Student: The target is a helix-turn-helix transcriptional regulator from Burkholderiaceae, possibly just one domain of it.

Target sequence: MLFPIIAATLGKRELDVLRLVAAGLTSKEIGKKLKISPRTVSKHRENLMRKLQIHDMAGLLRIANSLR

Starting minibinder: SEGETEVAFFSEDARNIVSALVAYFEENGSISDEELDFVEQSFLQLFNDLLEVVEEDEELDEEAVEELKSIARSAFDYFRRRISLLREAVRRAQ

In silico complex, binder last:
């Protein structure tokens, strides 16, 4: 279960990555758009998934849609 | 550079996350130790990852790397101080 405060405490880059994953971009495409390495994108994605306690793309998309 | 941009966002995050936690406490009258621990551990991981990003940034010379790490450490120290104050405020409200 997601702690109520945790979504409100996502960092700027975590939110950027979340929105771009929801838009269907790969880590390489996200890195190009944000001007960061795919490795850094992967770090943000891992931290995002751990913070939101999700394990798959469907979970990410549900959270991204709720933040719109 | 990537390192410069990521440090700037991390510094903003330190302030914005503290503000969000304070607002949550003011609205609800409490924050659990578990929630605070989770947020702290999550931000510590972001900090450790950030230090790697700065070290690996090929556009930075050694002096710039140390300057950016110092900025990141200051932002993380600010975050820890504000979390410590918030834990005390939560205890006093109980």
């Amino acid at each position: 279960m997601l702690f109520p405060i945790i979504a409100a405490t996502l960092g700027k880059r975590e939110l950027d990555v979340l929105r771009l994953v929801a838009a269907g971009l790969t880590s390489k495409e996200i890195g190009k758009k944000l001007k960061i390495s795919p490795r850094t994108v992967s770090k943000h994605r891992e931290n995002l998934m751990r913070k939101l306690q999700i394990h798959d793309m469907a979970g990410l998309l549900r959270i991204a849609n709720s933040l719109r | 550079s990537e390192g410069e941009t990521e440090v700037a966002f991390f510094s903003e995050d330190a302030r914005n996350i503290v503000s969000a936690l304070v607002a949550y406490f003011e609205e609800n009258g409490s924050i659990s130790d578990e929630e605070l621990d989770f947020v702290e551990q999550s931000f510590l991981q972001l900090f450790n990852d950030l230090l790697e990003v700065v070290e690996e940034d090929e556009e930075l010379d050694e002096e710039a790397v140390e300057e950016l790490k110092s900025i990141a450490r200051s932002a993380f120290d600010y975050f820890r101080r504000r979390i410590s104050l918030l834990r005390e405020a939560v205890r006093r409200a109980q």

Tutor: All structures and binding outcomes here are computed predictions, not laboratory measurements.

Student: What happens with Ala20Met, Glu35Tyr and Glu52Met in the binder?

Tutor: Predicted affinity is lower. Met20 rests against target Ala8, and Tyr35 hydrogen-bonds to the backbone of target Ile5 and Ile6. However, Met52 cannot keep Glu52's salt bridges to target Arg39 and Lys43, which may outweigh those gains. The starting sequence remains the working design.

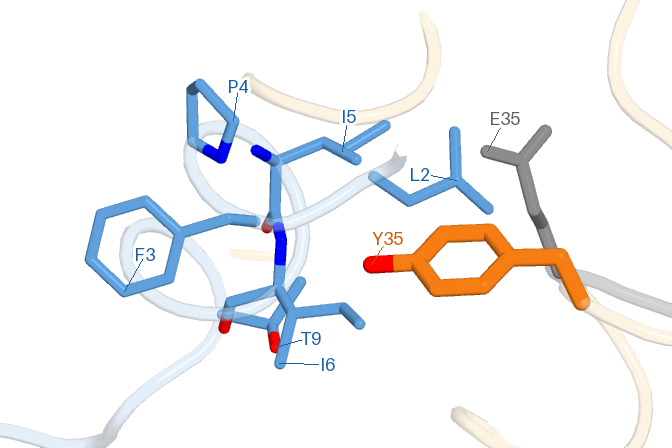
Binder Glu35Tyr, with the old side chain gray, the new one orange, and target residues including Phe3, Ile5 and Ile6 blue. Only one of the repeated predictions is pictured each time, with dashes for its possible hydrogen bonds; some don't hold up in repeat predictions, and the text doesn't count them.

Student: And Glu2Arg, Phe9Lys and Glu34Phe?

Tutor: They are predicted to impair binding severely, leaving no reliable pose. Glu2 had hydrogen-bonded to target Ser37 and Thr40, Phe9 lay against target Lys12 and Arg13, and Glu34 only grazed target Phe3. Adding positive charges near such a basic surface plausibly causes repulsion.

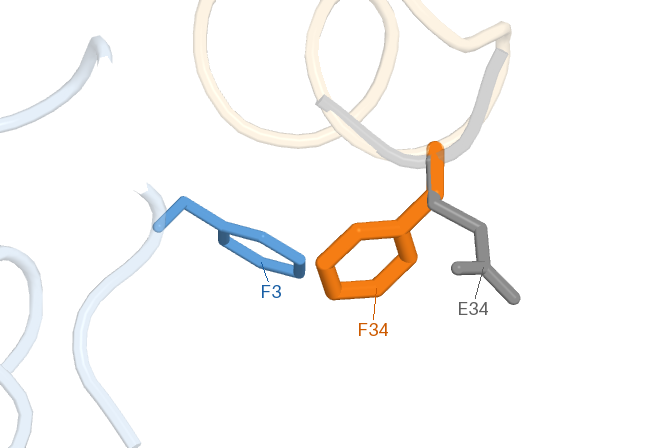
Glu34Phe beside target Phe3, overlaid on the earlier pose.

Student: How do Glu2Leu and Asp13Ser fare?

Tutor: The modelled interaction gets much weaker, and the binder's placement is uncertain. Leucine cannot make Glu2's hydrogen bonds, while serine may be too short to replace Asp13's bond to the backbone of target Lys12.

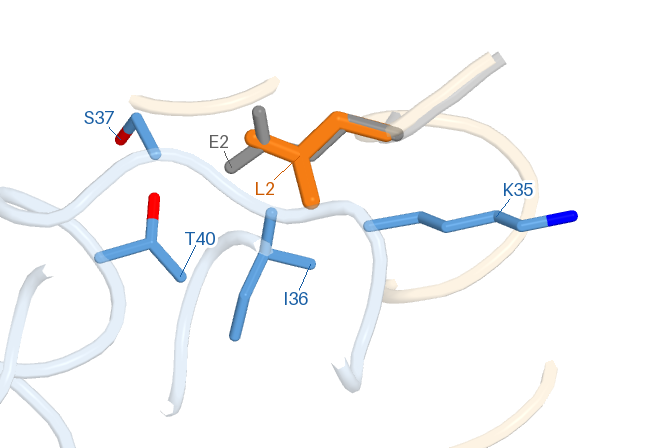
Glu2Leu near target Ile36, Ser37 and Thr40, overlaid on the earlier pose.

Student: What about Phe9Tyr with Arg82Lys?

Tutor: Predicted affinity is higher, and this candidate becomes the working design. Tyr9, in the first helix, lies against target Lys12 and Arg13 just as phenylalanine does. Position 82, in the third helix, has no consistent target contact with either side chain. A hydroxyl may suit the ring's polar surroundings, but the contacts do not explain the gain.

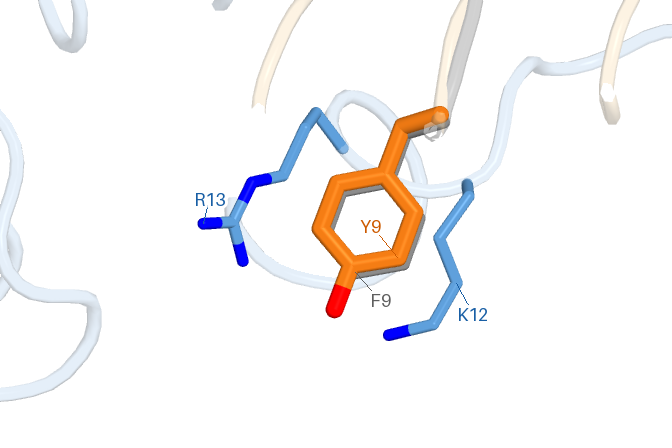
Phe9Tyr with target Lys12 and Arg13.

Student: Suppose the second helix takes Phe38Val and Val53Tyr.

Tutor: That is computed to be unfavorable. Phe38 spans target Phe3, Ile6 and Lys51, whereas the smaller valine reaches only Ile6. Tyr53 keeps valine's contact with target Thr40 but loses Lys43. Reduced packing at either site could be responsible.

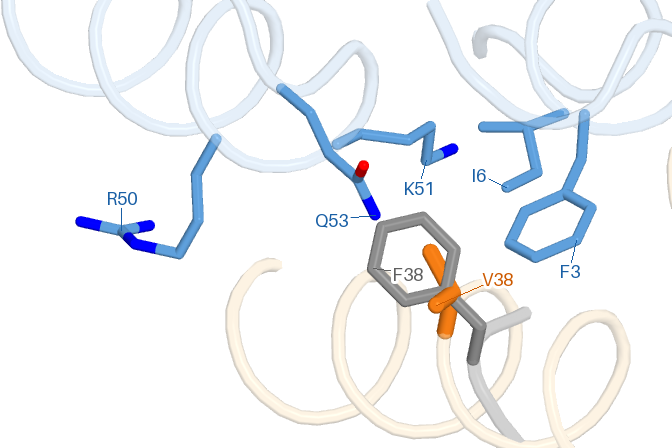
Phe38Val with target Phe3, Ile6 and Lys51.

Student: What comes of Ser30Thr, Glu35Asp and Asp49Ser?

Tutor: The combination is predicted to be strongly deleterious. Loop position 30 makes no steady target contact either way. Asp35 retains target Ile5 but loses Phe3, and Ser49 retains the hydrogen bond to target Asn47 but loses Lys43. Binder Glu52 also gives up its bridge to target Arg39, although binder Glu56 gains one to Lys43. No single cause stands out.

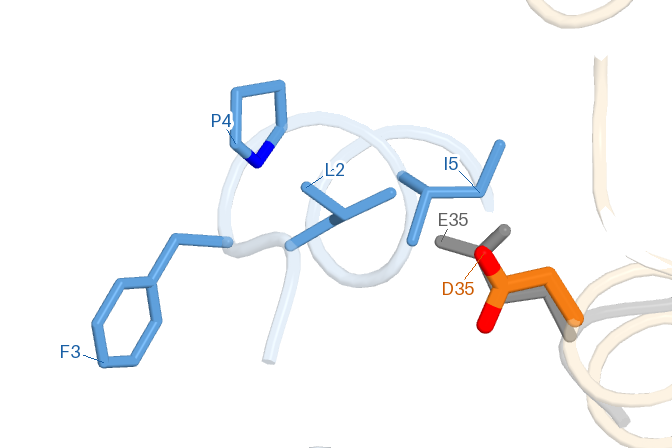
Glu35Asp near target Phe3 and Ile5.

Student: And Glu2Asp, Leu21Tyr and Phe38His?

Tutor: Predicted affinity is far lower, which the contacts scarcely explain. Asp2 preserves glutamate's hydrogen bonds, Tyr21 adds target Ala8 to leucine's partners, and His38 keeps the old ring's neighbors while bonding to the backbone of target Lys51. Elsewhere, binder Glu35 and Val53 lose touch with target Ile5 and Thr40, respectively. Extra hydrogen bonds do not guarantee a better prediction.

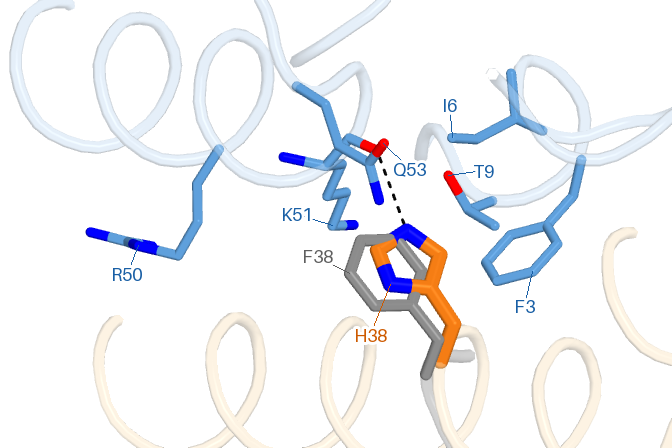
Phe38His among target Phe3, Ile6 and Lys51.

Student: What do Asp13Lys, Ala20Val and Leu21Met do in the first helix?

Tutor: They greatly weaken the modelled interaction, and the binder shifts. Lys13 bonds to the backbone of target Ala8 and Leu10 instead of Lys12. Val20 moves from target Ala8 to Ile5, Met21 loses target Thr9, and binder Glu2 leaves its usual site. Lysine donates hydrogen bonds where aspartate accepts them, which may encourage the move.

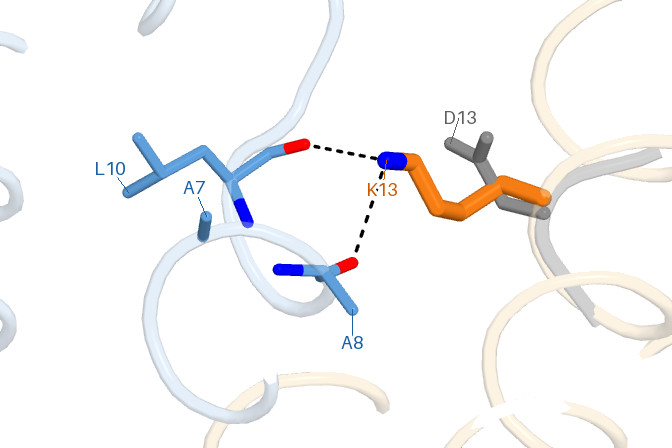
Asp13Lys near target Ala7, Ala8 and Leu10, with the old binder overlaid on the new pose.

Student: How about Ser42Gly and Glu52Asn?

Tutor: This candidate is predicted to impair binding. Gly42 loses most of serine's contact with target Lys51 and may loosen the helix. Short, neutral Asn52 forfeits both salt bridges, and neighboring binder Val53 parts from target Thr40 and Lys43.

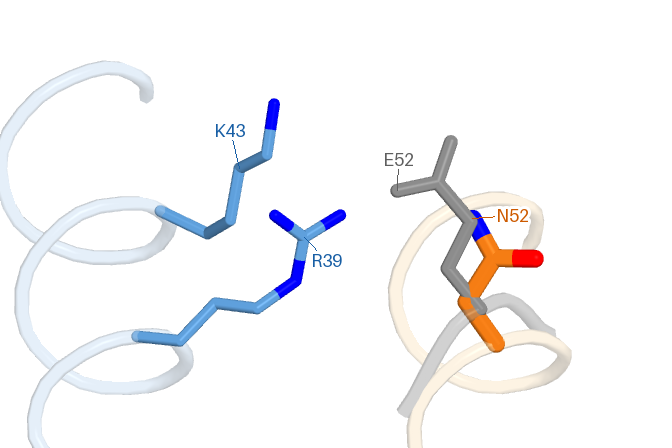
Glu52Asn with target Arg39 and Lys43.

Student: What if Glu6Ala accompanies Ile17Ala?

Tutor: Predicted affinity is much lower, with no dependable pose. Glu6 had formed a salt bridge with target Arg13 and a hydrogen bond with target His44, while Ile17 covered target Thr9. Methyl groups probably replace neither the polar anchoring nor the packing.

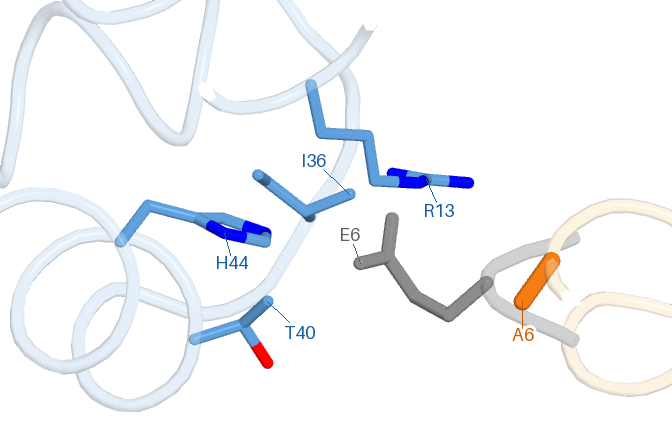
Glu6Ala near target Arg13 and His44.

Student: And Asp13Glu with Val53Lys?

Tutor: The pair is computed to be highly unfavorable, and the complex has no trustworthy arrangement. Glu13 keeps aspartate's charge but may be too long for the loop at target Gly11. Lys53 puts a positive charge where valine touched target Lys43, so repulsion is another possibility.

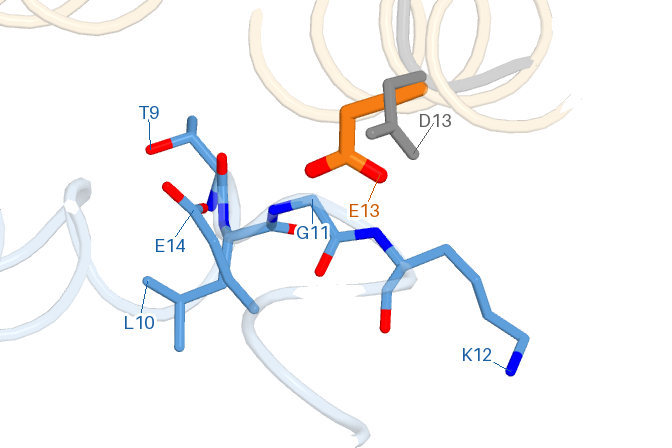
Asp13Glu near target Gly11 and Lys12, overlaid on the earlier pose.

Student: What if Asp13Glu is paired with Glu2Asp instead?

Tutor: The modelled interaction is again much weaker. Asp2 still bonds to target Ser37 and Thr40, but Glu13 switches its backbone partner from target Lys12 to Arg13. Binder Tyr9 loses target Lys12, and binder Glu52 loses target Arg39. Both charges are conserved, suggesting that side-chain length matters at one or both positions.

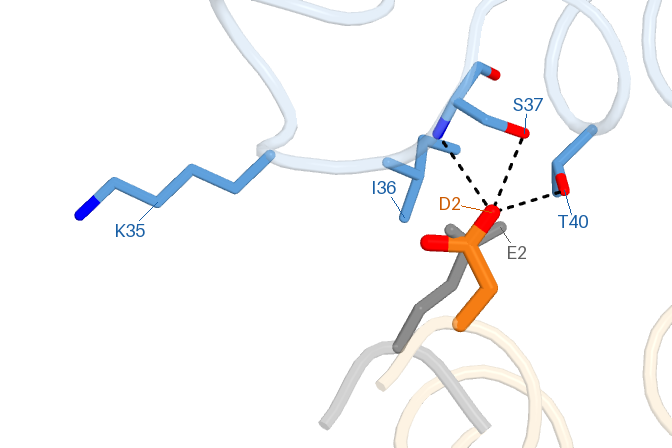
Glu2Asp with target Ile36, Ser37 and Thr40.

Student: How do Glu2Ser and Glu52Phe turn out?

Tutor: They are predicted to be deleterious. Ser2 only brushes target Lys35 and Ile36, without glutamate's hydrogen bonds. Phe52 finds no lasting partner in place of the salt bridges, so the first two helices each lose polar contacts.

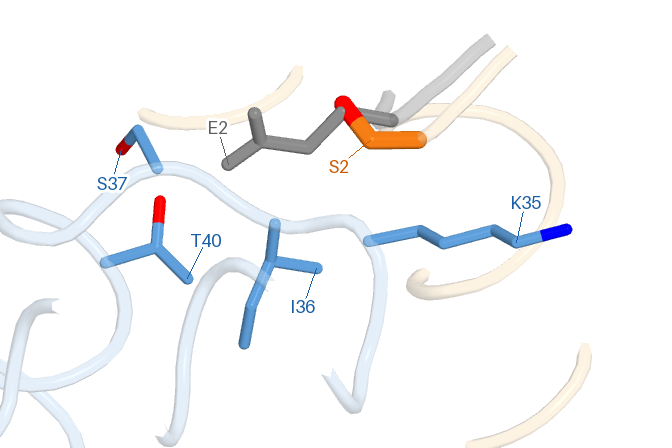
Glu2Ser near target Lys35, Ile36, Ser37 and Thr40.

Student: What about Ala20Lys, Glu35Asp and Leu46Met?

Tutor: These are predicted to improve binding, and all three enter the working design. Lys20 keeps alanine's contact with target Ala8, Asp35 keeps Ile5 but not Phe3, and Met46 trades leucine's packing against target Glu14 for glancing contacts. Binder Ile17, Tyr24 and Phe38 gain target Ala8, Pro4 and Thr9, respectively, while binder Leu21 loses its contacts. This repacking may help, but no replacement can be credited individually.

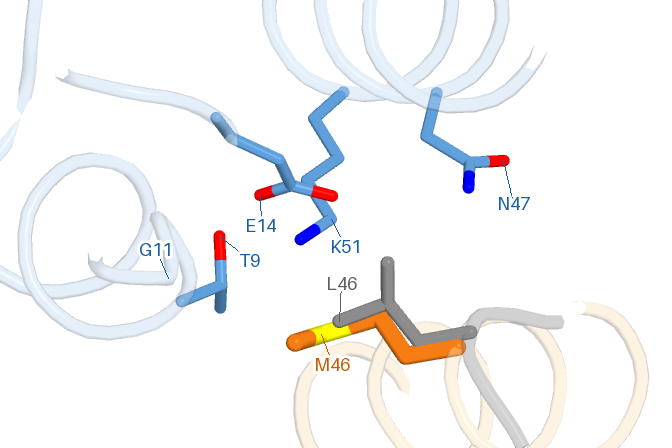
Leu46Met among target Thr9, Gly11, Glu14 and Lys51.

Student: And Thr5Glu, Asp49Ser and Glu62Pro?

Tutor: The set is predicted to be neutral, so it is not kept. Glu5 turns a faint contact with target Arg13 into a salt bridge, Ser49 preserves aspartate's contacts with target Lys43 and Asn47, and position 62 stays out of contact. Binder Gln45 gains a hydrogen bond to target Arg50, but binder Glu52 loses its Arg39 bridge. Gains and losses may cancel.

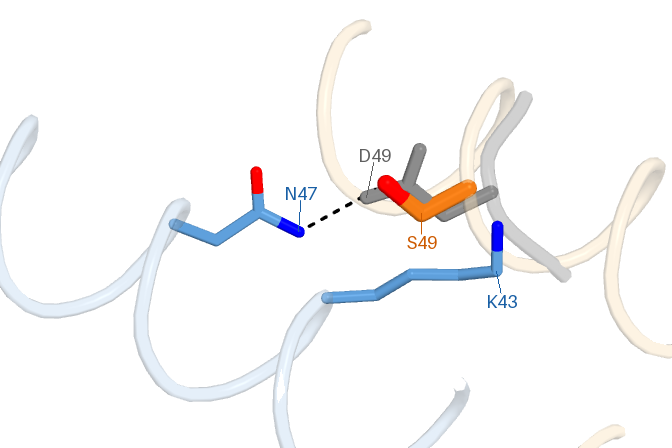
Asp49Ser with target Lys43 and Asn47.

Student: What follows from Glu6Gln, Phe38Trp and Glu52Thr?

Tutor: Predicted affinity is far lower, and no pose can be trusted. Gln6 and Thr52 lack the charges that paired with target Arg13, Arg39 and Lys43. Tryptophan might also crowd Phe38's site among target Ile6, Thr9 and Lys51.

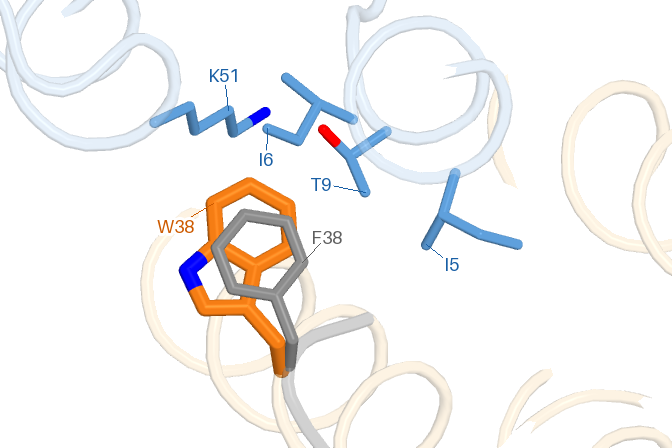
Phe38Trp near target Ile6, Thr9 and Lys51, overlaid on the earlier pose.

Student: And Asp13Gln, Phe38Tyr and Val53Asp?

Tutor: This candidate is computed to be very unfavorable, and its pose moves. Gln13 bonds to the backbone of target Ala8 rather than Lys12. Tyr38 bonds to the backbone of target Lys51 but loses Thr9, and Asp53 leaves target Thr40 and Lys43. Binder Glu2 is displaced toward the like-charged target Asp16. As with Lys13, the shift may reflect losing aspartate's hold on the loop.

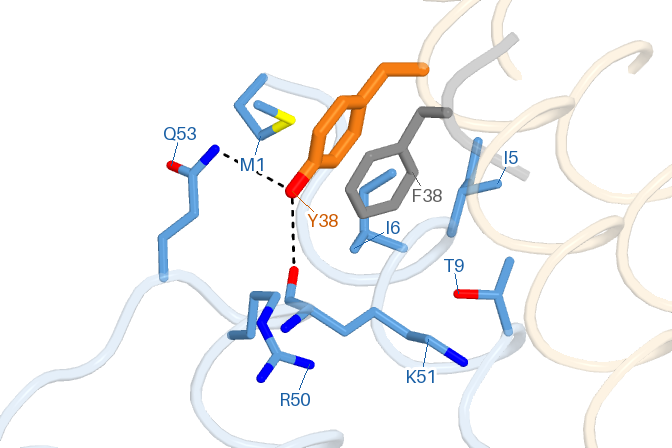
Phe38Tyr with target Ile6, Thr9 and Lys51.

Student: What about Glu2Ser with Glu6Asp?

Tutor: The modelled interaction gets weaker. Ser2 again lacks glutamate's hydrogen bonds. Asp6 keeps the bridge to target Arg13 but loses Ile36 and His44, perhaps for lack of reach. Binder Val53 also loses its contacts.

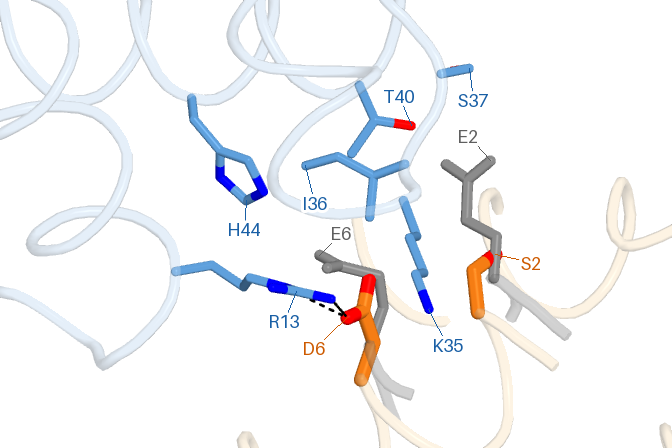
Glu6Asp and Glu2Ser near target Arg13, Ile36, Ser37, Thr40 and His44.

Student: Which design comes out best overall?

Tutor: The one carrying Phe9Tyr, Ala20Lys, Glu35Asp, Leu46Met and Arg82Lys. Its predicted affinity is far higher than the starting design's, and its interface is confidently modelled.

Final sequence: SEGETEVAYFSEDARNIVSKLVAYFEENGSISDEDLDFVEQSFLQMFNDLLEVVEEDEELDEEAVEELKSIARSAFDYFRRKISLLREAVRRAQ

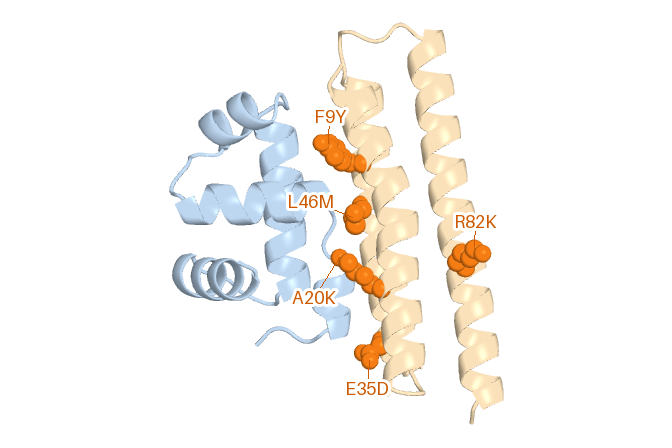
The final complex, with the target pale blue, the binder pale orange, and side chains that differ from the start as orange spheres.

Student: So what does this target want from a binder?

Tutor: The predictions favor acidic side chains of suitable length along two helices. In the binder's first helix, Glu2 bonds to target Ser37 and Thr40, Glu6 to Arg13 and His44, and Asp13 to the Lys12 backbone. In its second, Glu52 pairs with target Arg39 and Lys43, and Glu56 with Arg39. Position 49 bonds to target Asn47 as either aspartate or serine.

They also favor an aromatic ring at binder position 9 against target Lys12 and Arg13, phenylalanine at 38 against Ile6, Thr9 and Lys51, and compact valine at 53 against Thr40 and Lys43. Binder Ile17 and Tyr24 add packing along the target's first helix.

The predictions argue against neutralizing, reversing or resizing the acids at 2, 6 and 13, removing the charge at 52, or replacing Phe38 or Val53. Since every candidate combines replacements, these are patterns rather than isolated effects.